# Design review: a nanobody against the endonuclease VapC

Target, tRNA(fMet)-specific endonuclease VapC from Lentisphaerota: MKKIFIDTNILLDVLLKRPEFHQAAAHIWADCESGKAEGCISAISLNNLHFIMARKAGKNHAIESVRIVLNIFEVIPLDDKILRLAAELPHKDFEDAIQLFSAVQSKADCIITRDTSHFPKEYLPVISPTDYLQAL

Starting nanobody: EVQLVESGGGLVQTGGSLRLSCTASGSISSFFSMGWYRQVPGTQYELVAGILLQSVIRYEDSVKGRFTISRDNAKNTLYLQMNSLKPEDTGMYYCAGRLGETGRKSWGQGTQVTVSS

Backbone model:
């Protein structure tokens, strides 16, 4: 079974039905929900997801979205080790660095993200939703 | 909570068709996702077809083009139209739904589909 780390924006693509992106994101989500793949996320992703969902869709929808995500995806704890590694990574968005080192610490097989250029490729494979779906 | 009851299974010859129905005791619009799963004895459940957010549909590769998932909100029923059935489609078929409010999954009791040569 493949363990895949899911970028926060993939979850949002599904939950906000983002045009152009939600179809591929929903297929990845369905693989995780059915157990075909083992999906994991950073703990910071839930906080950011709630913040964005509350602003765009209201507080009730935001907390419901958190409950759904908690029942489908493994949450990787955010600890001191991840934060120190993220802080040492030059020229990267801090949230993306946290996600990267959460994926590394959880021993994920890859990171799934639309923004593959936002993640360094020397730690583990970084794959777009489209490329993930085409590979199998 | 919300109960799901499957019907429409049975014995059919290769190439035949069946339509499965899954009726909910409450509104199916309360589900974030719904789907049909199947299990061959000794295996894990596999998603056959799913609907996410009431509109995004996914099929397992082996059934794509042969099976059609649909829903009728007025009847609180999820359907699976199964055409061009093959012996490898034999199994217990389950309806499942994930409630939007809680994130918890409800399962039906299953309906047997048997495809003979």

The site is mostly helical. Target L15, W29, I68 and I72 offer hydrophobic surface, while target E33 and K36 form salt bridges with binder R98 and E60. Numbering is sequential along each chain, not by an antibody scheme, and residues are the binder's unless marked as the target's. All structures and binding outcomes here are computed, not measured. Each design is compared with the reference, the best design so far.

## 1. F32M/L52T

F32 in CDR1 rests against target L15, W29 and I68, and L52 in CDR2 against target V14, A26 and W29. The prediction for F32M/L52T: a far worse binder. No reliable pose emerges, perhaps because both replacements remove hydrophobic bulk around target W29.

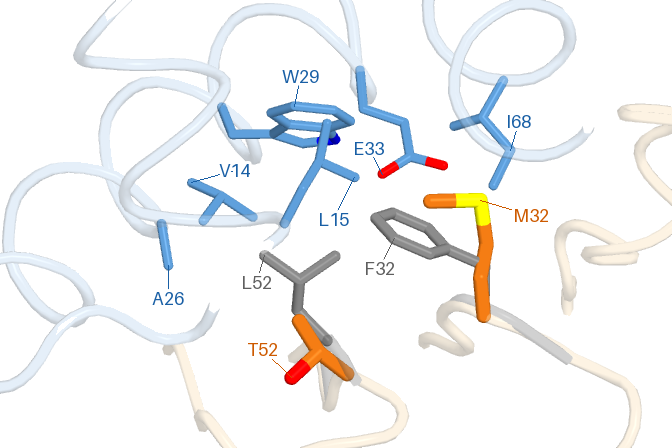
F32M/L52T on the reference pose near target L15, W29 and I68, with old side chains gray, new ones orange and target residues blue. Here and below, any dashes link polar atoms that lie close in one sampled model; a bond that most other predictions lack is treated as absent in the text.

## 2. T102I

T102 in CDR3 grazes target R67 and N71. In mutant T102I, predicted binding is greatly diminished. The binder cannot be placed with confidence. Isoleucine lacks threonine's hydroxyl and may suit these polar neighbors poorly.

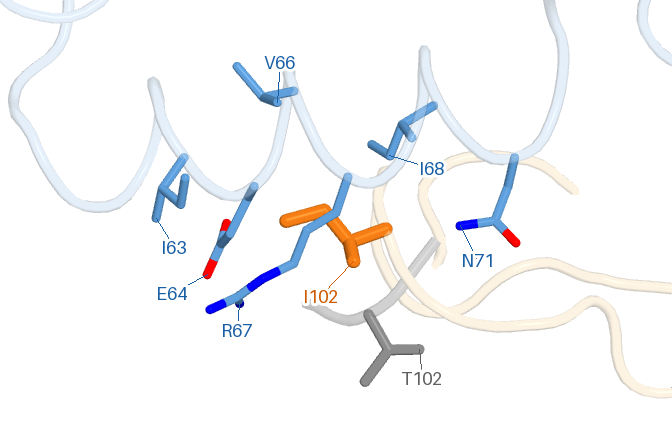
T102I on the reference pose, beside target R67, I68 and N71.

## 3. V56P/G100D

V56 in CDR2 contacts target Q23 and A26, and G100 in CDR3 skims target E64 and I68. With V56P/G100D, binding is expected to be severely compromised. There is no dependable pose. Proline may distort CDR2, or aspartate may repel target E64.

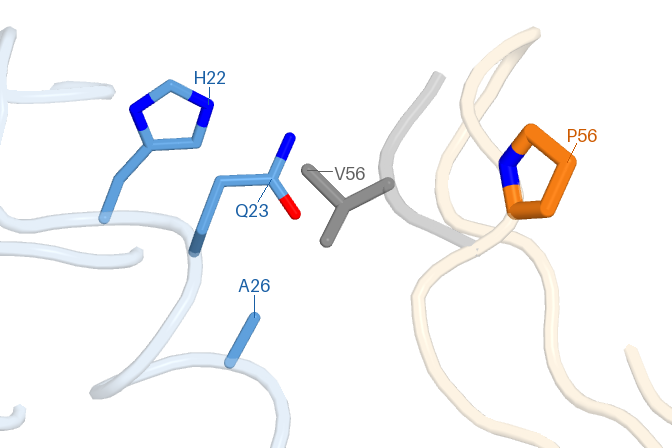
V56P on the reference pose, near target H22, Q23 and A26.

## 4. Q54N/E101S

Q54 in CDR2 has no lasting partner, while E101 in CDR3 makes a backbone hydrogen bond to target R67. Predicted binding after Q54N/E101S is stronger, and this becomes the reference. N54 remains free and S101 keeps the bond. L52 trades target A26 for A30 and E33, and L53 trades target K17 for A26. Removing an acid near target E64 may help, but neither replacement is isolated.

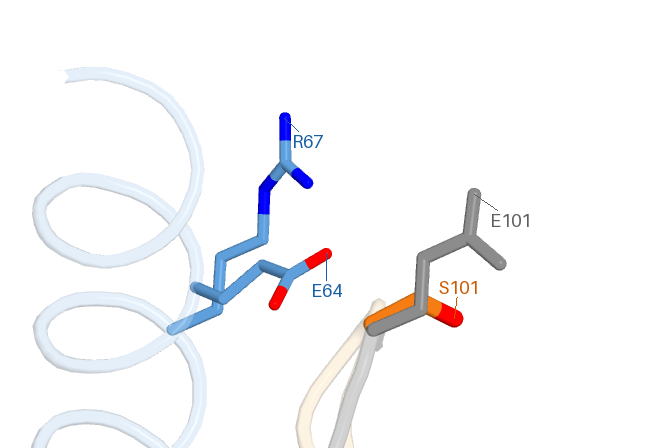
E101S beside target E64 and R67.

## 5. F32M/S33G

F32 now lies against target W29 and I68, and its CDR1 neighbor S33 hydrogen-bonds to target E33. Incorporating F32M/S33G is predicted to reduce affinity sharply. No convincing pose forms. Losing the aromatic ring, the hydroxyl or both could be responsible.

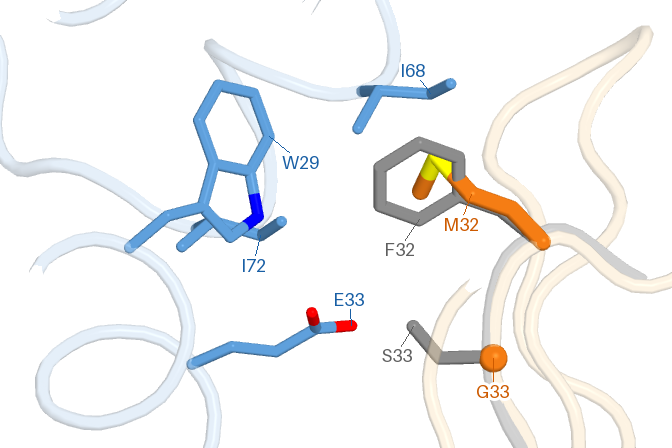
F32M/S33G on the reference pose, with target W29, E33 and I68.

## 6. S101G/T102D

Here S101G/T102D is examined, where the S101 backbone bonds to target R67 and T102 brushes target R67 and N71. Modelled binding is essentially unaffected, and the reference stays. G101 loses the bond, but D102 contacts target R67 and makes a backbone hydrogen bond to target N71. Loss and gain may cancel.

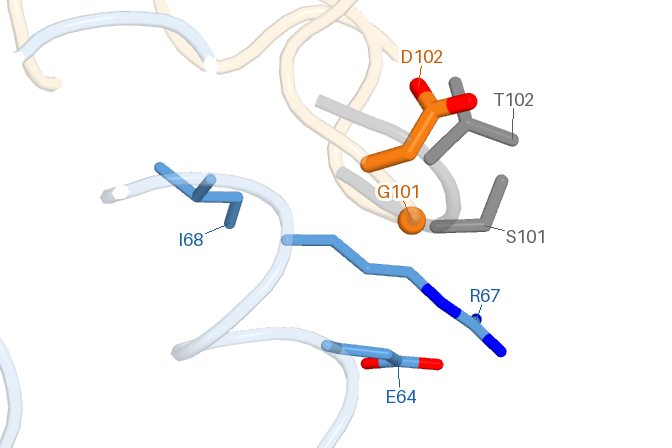
S101G/T102D near target E64, R67 and I68.

## 7. L53F/R58K

In CDR2, L53 contacts target V14, A26 and W29. R58 hydrogen-bonds to target H27, leans on target A30 and forms a salt bridge with target D31. The prediction for L53F/R58K: a much poorer binder. Its placement is uncertain. Lysine may fail to reproduce arginine's hydrogen bonds, and the larger ring may not fit this arrangement.

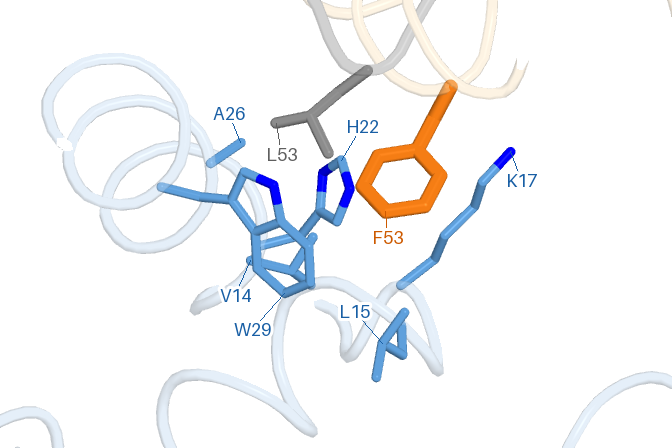
L53F among target V14, A26 and W29.

## 8. G100R

G100 lies just within reach of target E64 and I68. Mutant G100R shows enhanced predicted binding and becomes the reference. R100 touches the same residues only lightly, so contacts do not explain the gain. Attraction to the negative charge of target E64 is plausible.

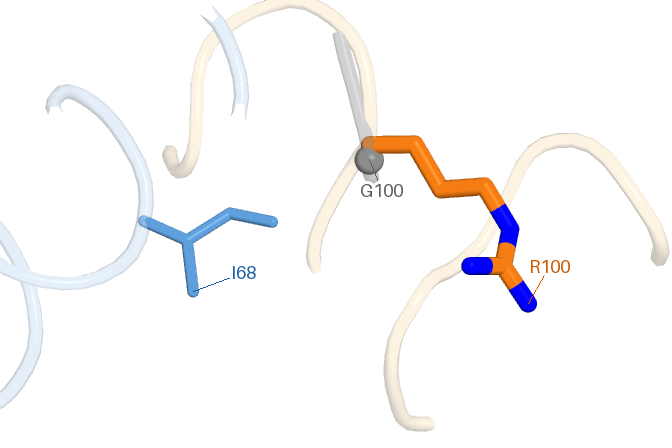
G100R beside target I68.

## 9. V56N/R100Y

V56 now sits against target A30, with R100 near target E64 and I68. With V56N/R100Y, binding is expected to suffer badly. The pose is different: N56 meets target H27, and Y100 contacts target V14, K17 and H22, hydrogen-bonding to the last. Losing a hydrophobic contact or a positive charge may undermine the earlier pose.

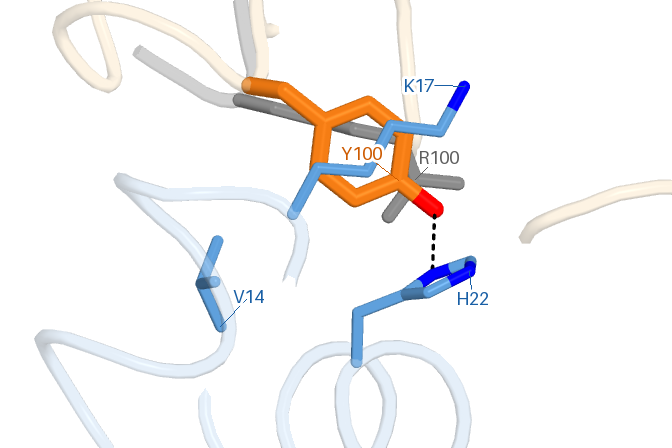
R100Y near target V14, K17 and H22, with the old binder laid onto the new pose.

## 10. R58Y/S101A

R58 engages target H27, A30 and D31, and the S101 backbone bonds to target R67. Computed binding after R58Y/S101A is weaker. In a shifted pose, A101 keeps its bond, while Y58 rests on target H27 and A30 without arginine's hydrogen bonds or salt bridge. Those polar losses are a likely cost.

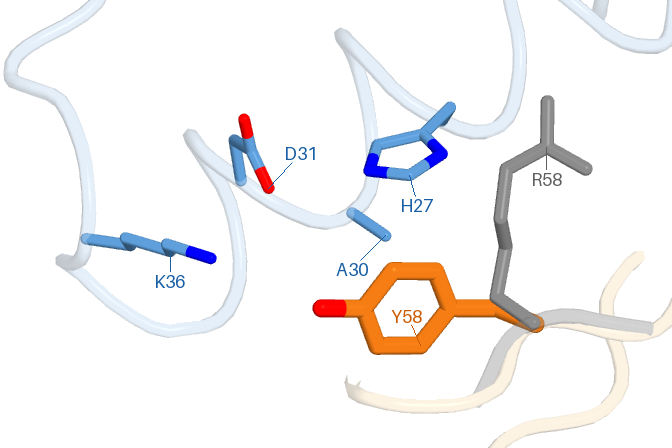
R58Y near target H27, A30 and D31, with the old binder laid onto the new pose.

## 11. S101A

S101 holds target R67 through its main chain. Incorporating S101A alone is predicted to leave affinity about the same, so the reference keeps serine. The bond persists, and the hydroxyl seems dispensable. This points to R58Y as the liability in design 10.

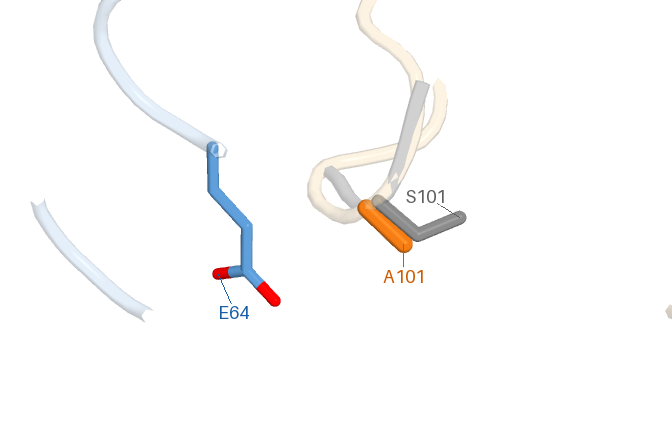
S101A beside target E64.

## 12. F32N/L53Y

Here F32N/L53Y is examined, with F32 initially against target W29 and I68, and L53 against target V14, A26 and W29. Predicted binding is greatly diminished. N32 scarcely reaches target I68. Y53 covers target V14, L15, W29 and I68 and makes a backbone hydrogen bond to target E33, but this may not make up for the ring lost at 32.

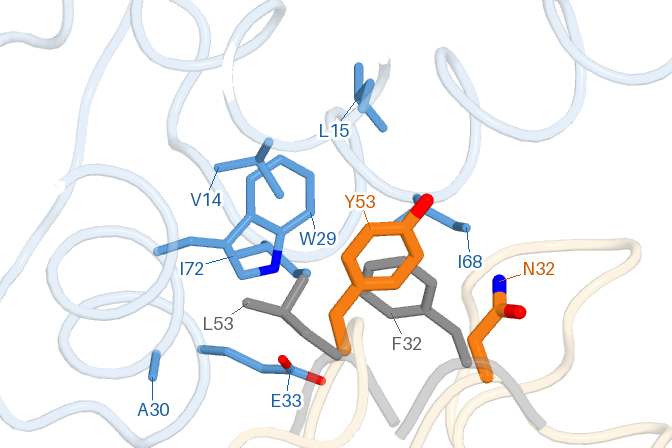
F32N/L53Y among target V14, L15, W29, E33 and I68.

## 13. L53F/R58Y

L53 contacts target V14, A26 and W29, and R58 engages target H27, A30 and D31. The prediction for L53F/R58Y: a better binder, which becomes the reference. The pose shifts, putting F53 against target H61 and Y58 against target H27 and A30. F32 leaves target W29 and gains target L15, E64 and S65, while S33 loses its bond to target E33.

Each replacement fares poorly with another partner, in designs 7 and 10. Together they may support a pose whose new packing outweighs the lost polar bonds.

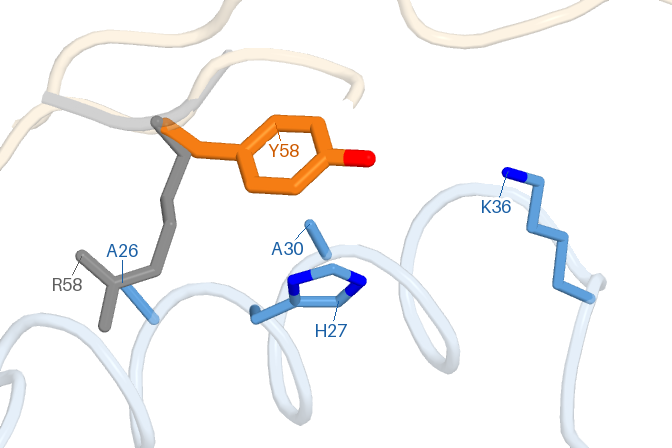
R58Y near target H27 and A30, with the old binder laid onto the new pose.

## 14. L52F/R104L

L52 now only brushes target V14, as R104 in CDR3 does target N71. In mutant L52F/R104L, predicted binding is preserved, and the reference stays. F52 settles against target V14 and W29, while L104 remains peripheral. F32 regains target W29 but loses target E64 and S65, so packing seems merely redistributed.

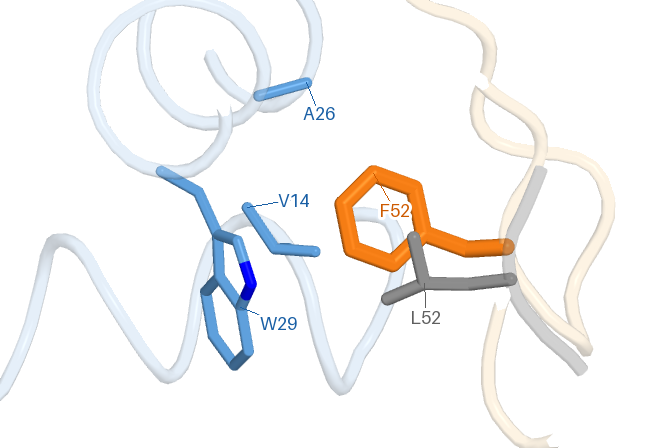
L52F beside target V14, A26 and W29.

## 15. N54Y/I57Y

N54 now hydrogen-bonds to the backbone of target V14 and L15, and I57 in CDR2 skims target A26. With N54Y/I57Y, binding is expected to be heavily compromised. Y54 keeps only the bond to target V14 and contacts target K17 and H22. Y57 meets target A26 and A30 and hydrogen-bonds to target E33. The added bulk may unseat the binder, since F32 loses target E64 and S65.

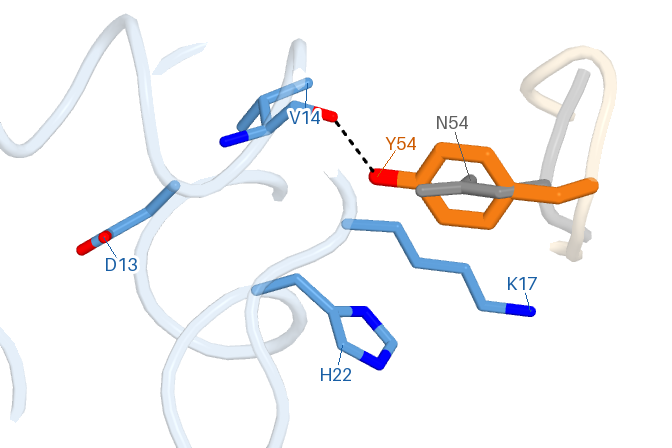
N54Y near target V14, K17 and H22, with the old binder laid onto the new pose.

## 16. F32Y/I57H

F32 nestles among target L15, E64, S65 and I68, while I57 hardly reaches target A26. Predicted binding after F32Y/I57H is far weaker. Y32 retains only target I68, and H57 finds no consistent partner. The added hydroxyl may not fit, though histidine could also contribute.

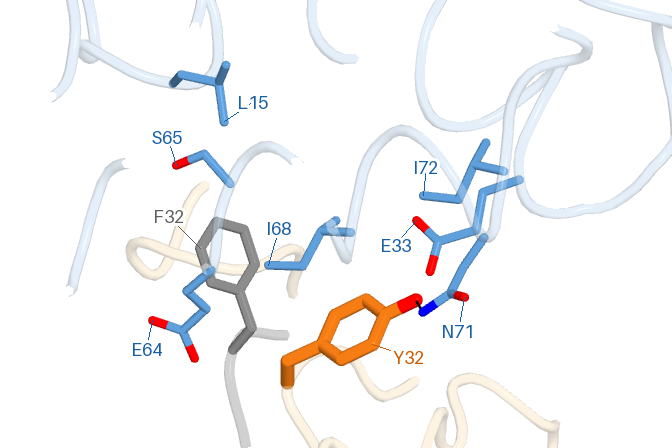
F32Y among target L15, E64, S65 and I68.

## The best design and what the target favors

The best is design 13, which carries L53F/Q54N/R58Y/G100R/E101S. It is predicted to bind far better than the start, with a confidently modelled interface.

Final sequence: EVQLVESGGGLVQTGGSLRLSCTASGSISSFFSMGWYRQVPGTQYELVAGILFNSVIYYEDSVKGRFTISRDNAKNTLYLQMNSLKPEDTGMYYCAGRLRSTGRKSWGQGTQVTVSS

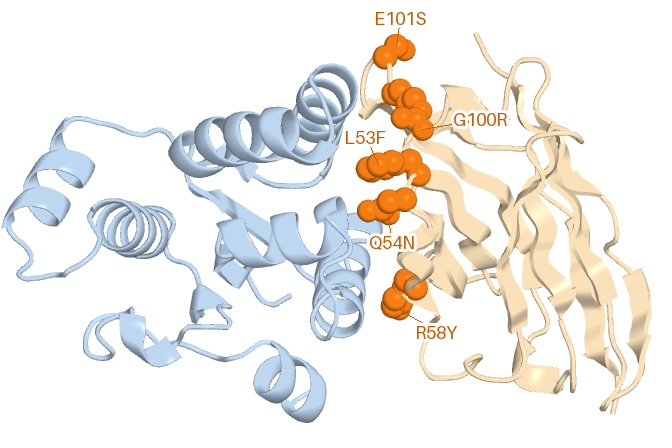
The final complex, with the target pale blue, the binder pale orange and side chains that differ from the start as orange spheres.

In CDR1, the predictions favor phenylalanine at 32, against target L15 and I68. Every design replacing it fares far worse, although each carries a second replacement. In CDR2, they favor F53 and Y58 as an aromatic pair, meeting target H61 and H27 respectively. A compact polar N54 bonds to the target backbone, and hydrophobic V56 rests on target V14 and K17.

In CDR3, the predictions favor positive charge facing the target's acids. In the final model, R100 pairs with target E64, and R98 and K105 with target E33. Positions 101 and 102 bond through their backbones to target R67 and N71, with serine or alanine sufficient at 101 and a small polar residue apparently preferred at 102. In the framework, Y37 and L47 cover target S34, and E60 pairs with target K36.

The clearest replacement to avoid is T102I. On evidence from paired replacements only, the predictions also disfavor proline or asparagine at 56, aspartate or tyrosine at 100, rings at 54 and 57, and introducing either F53 or Y58 without the other.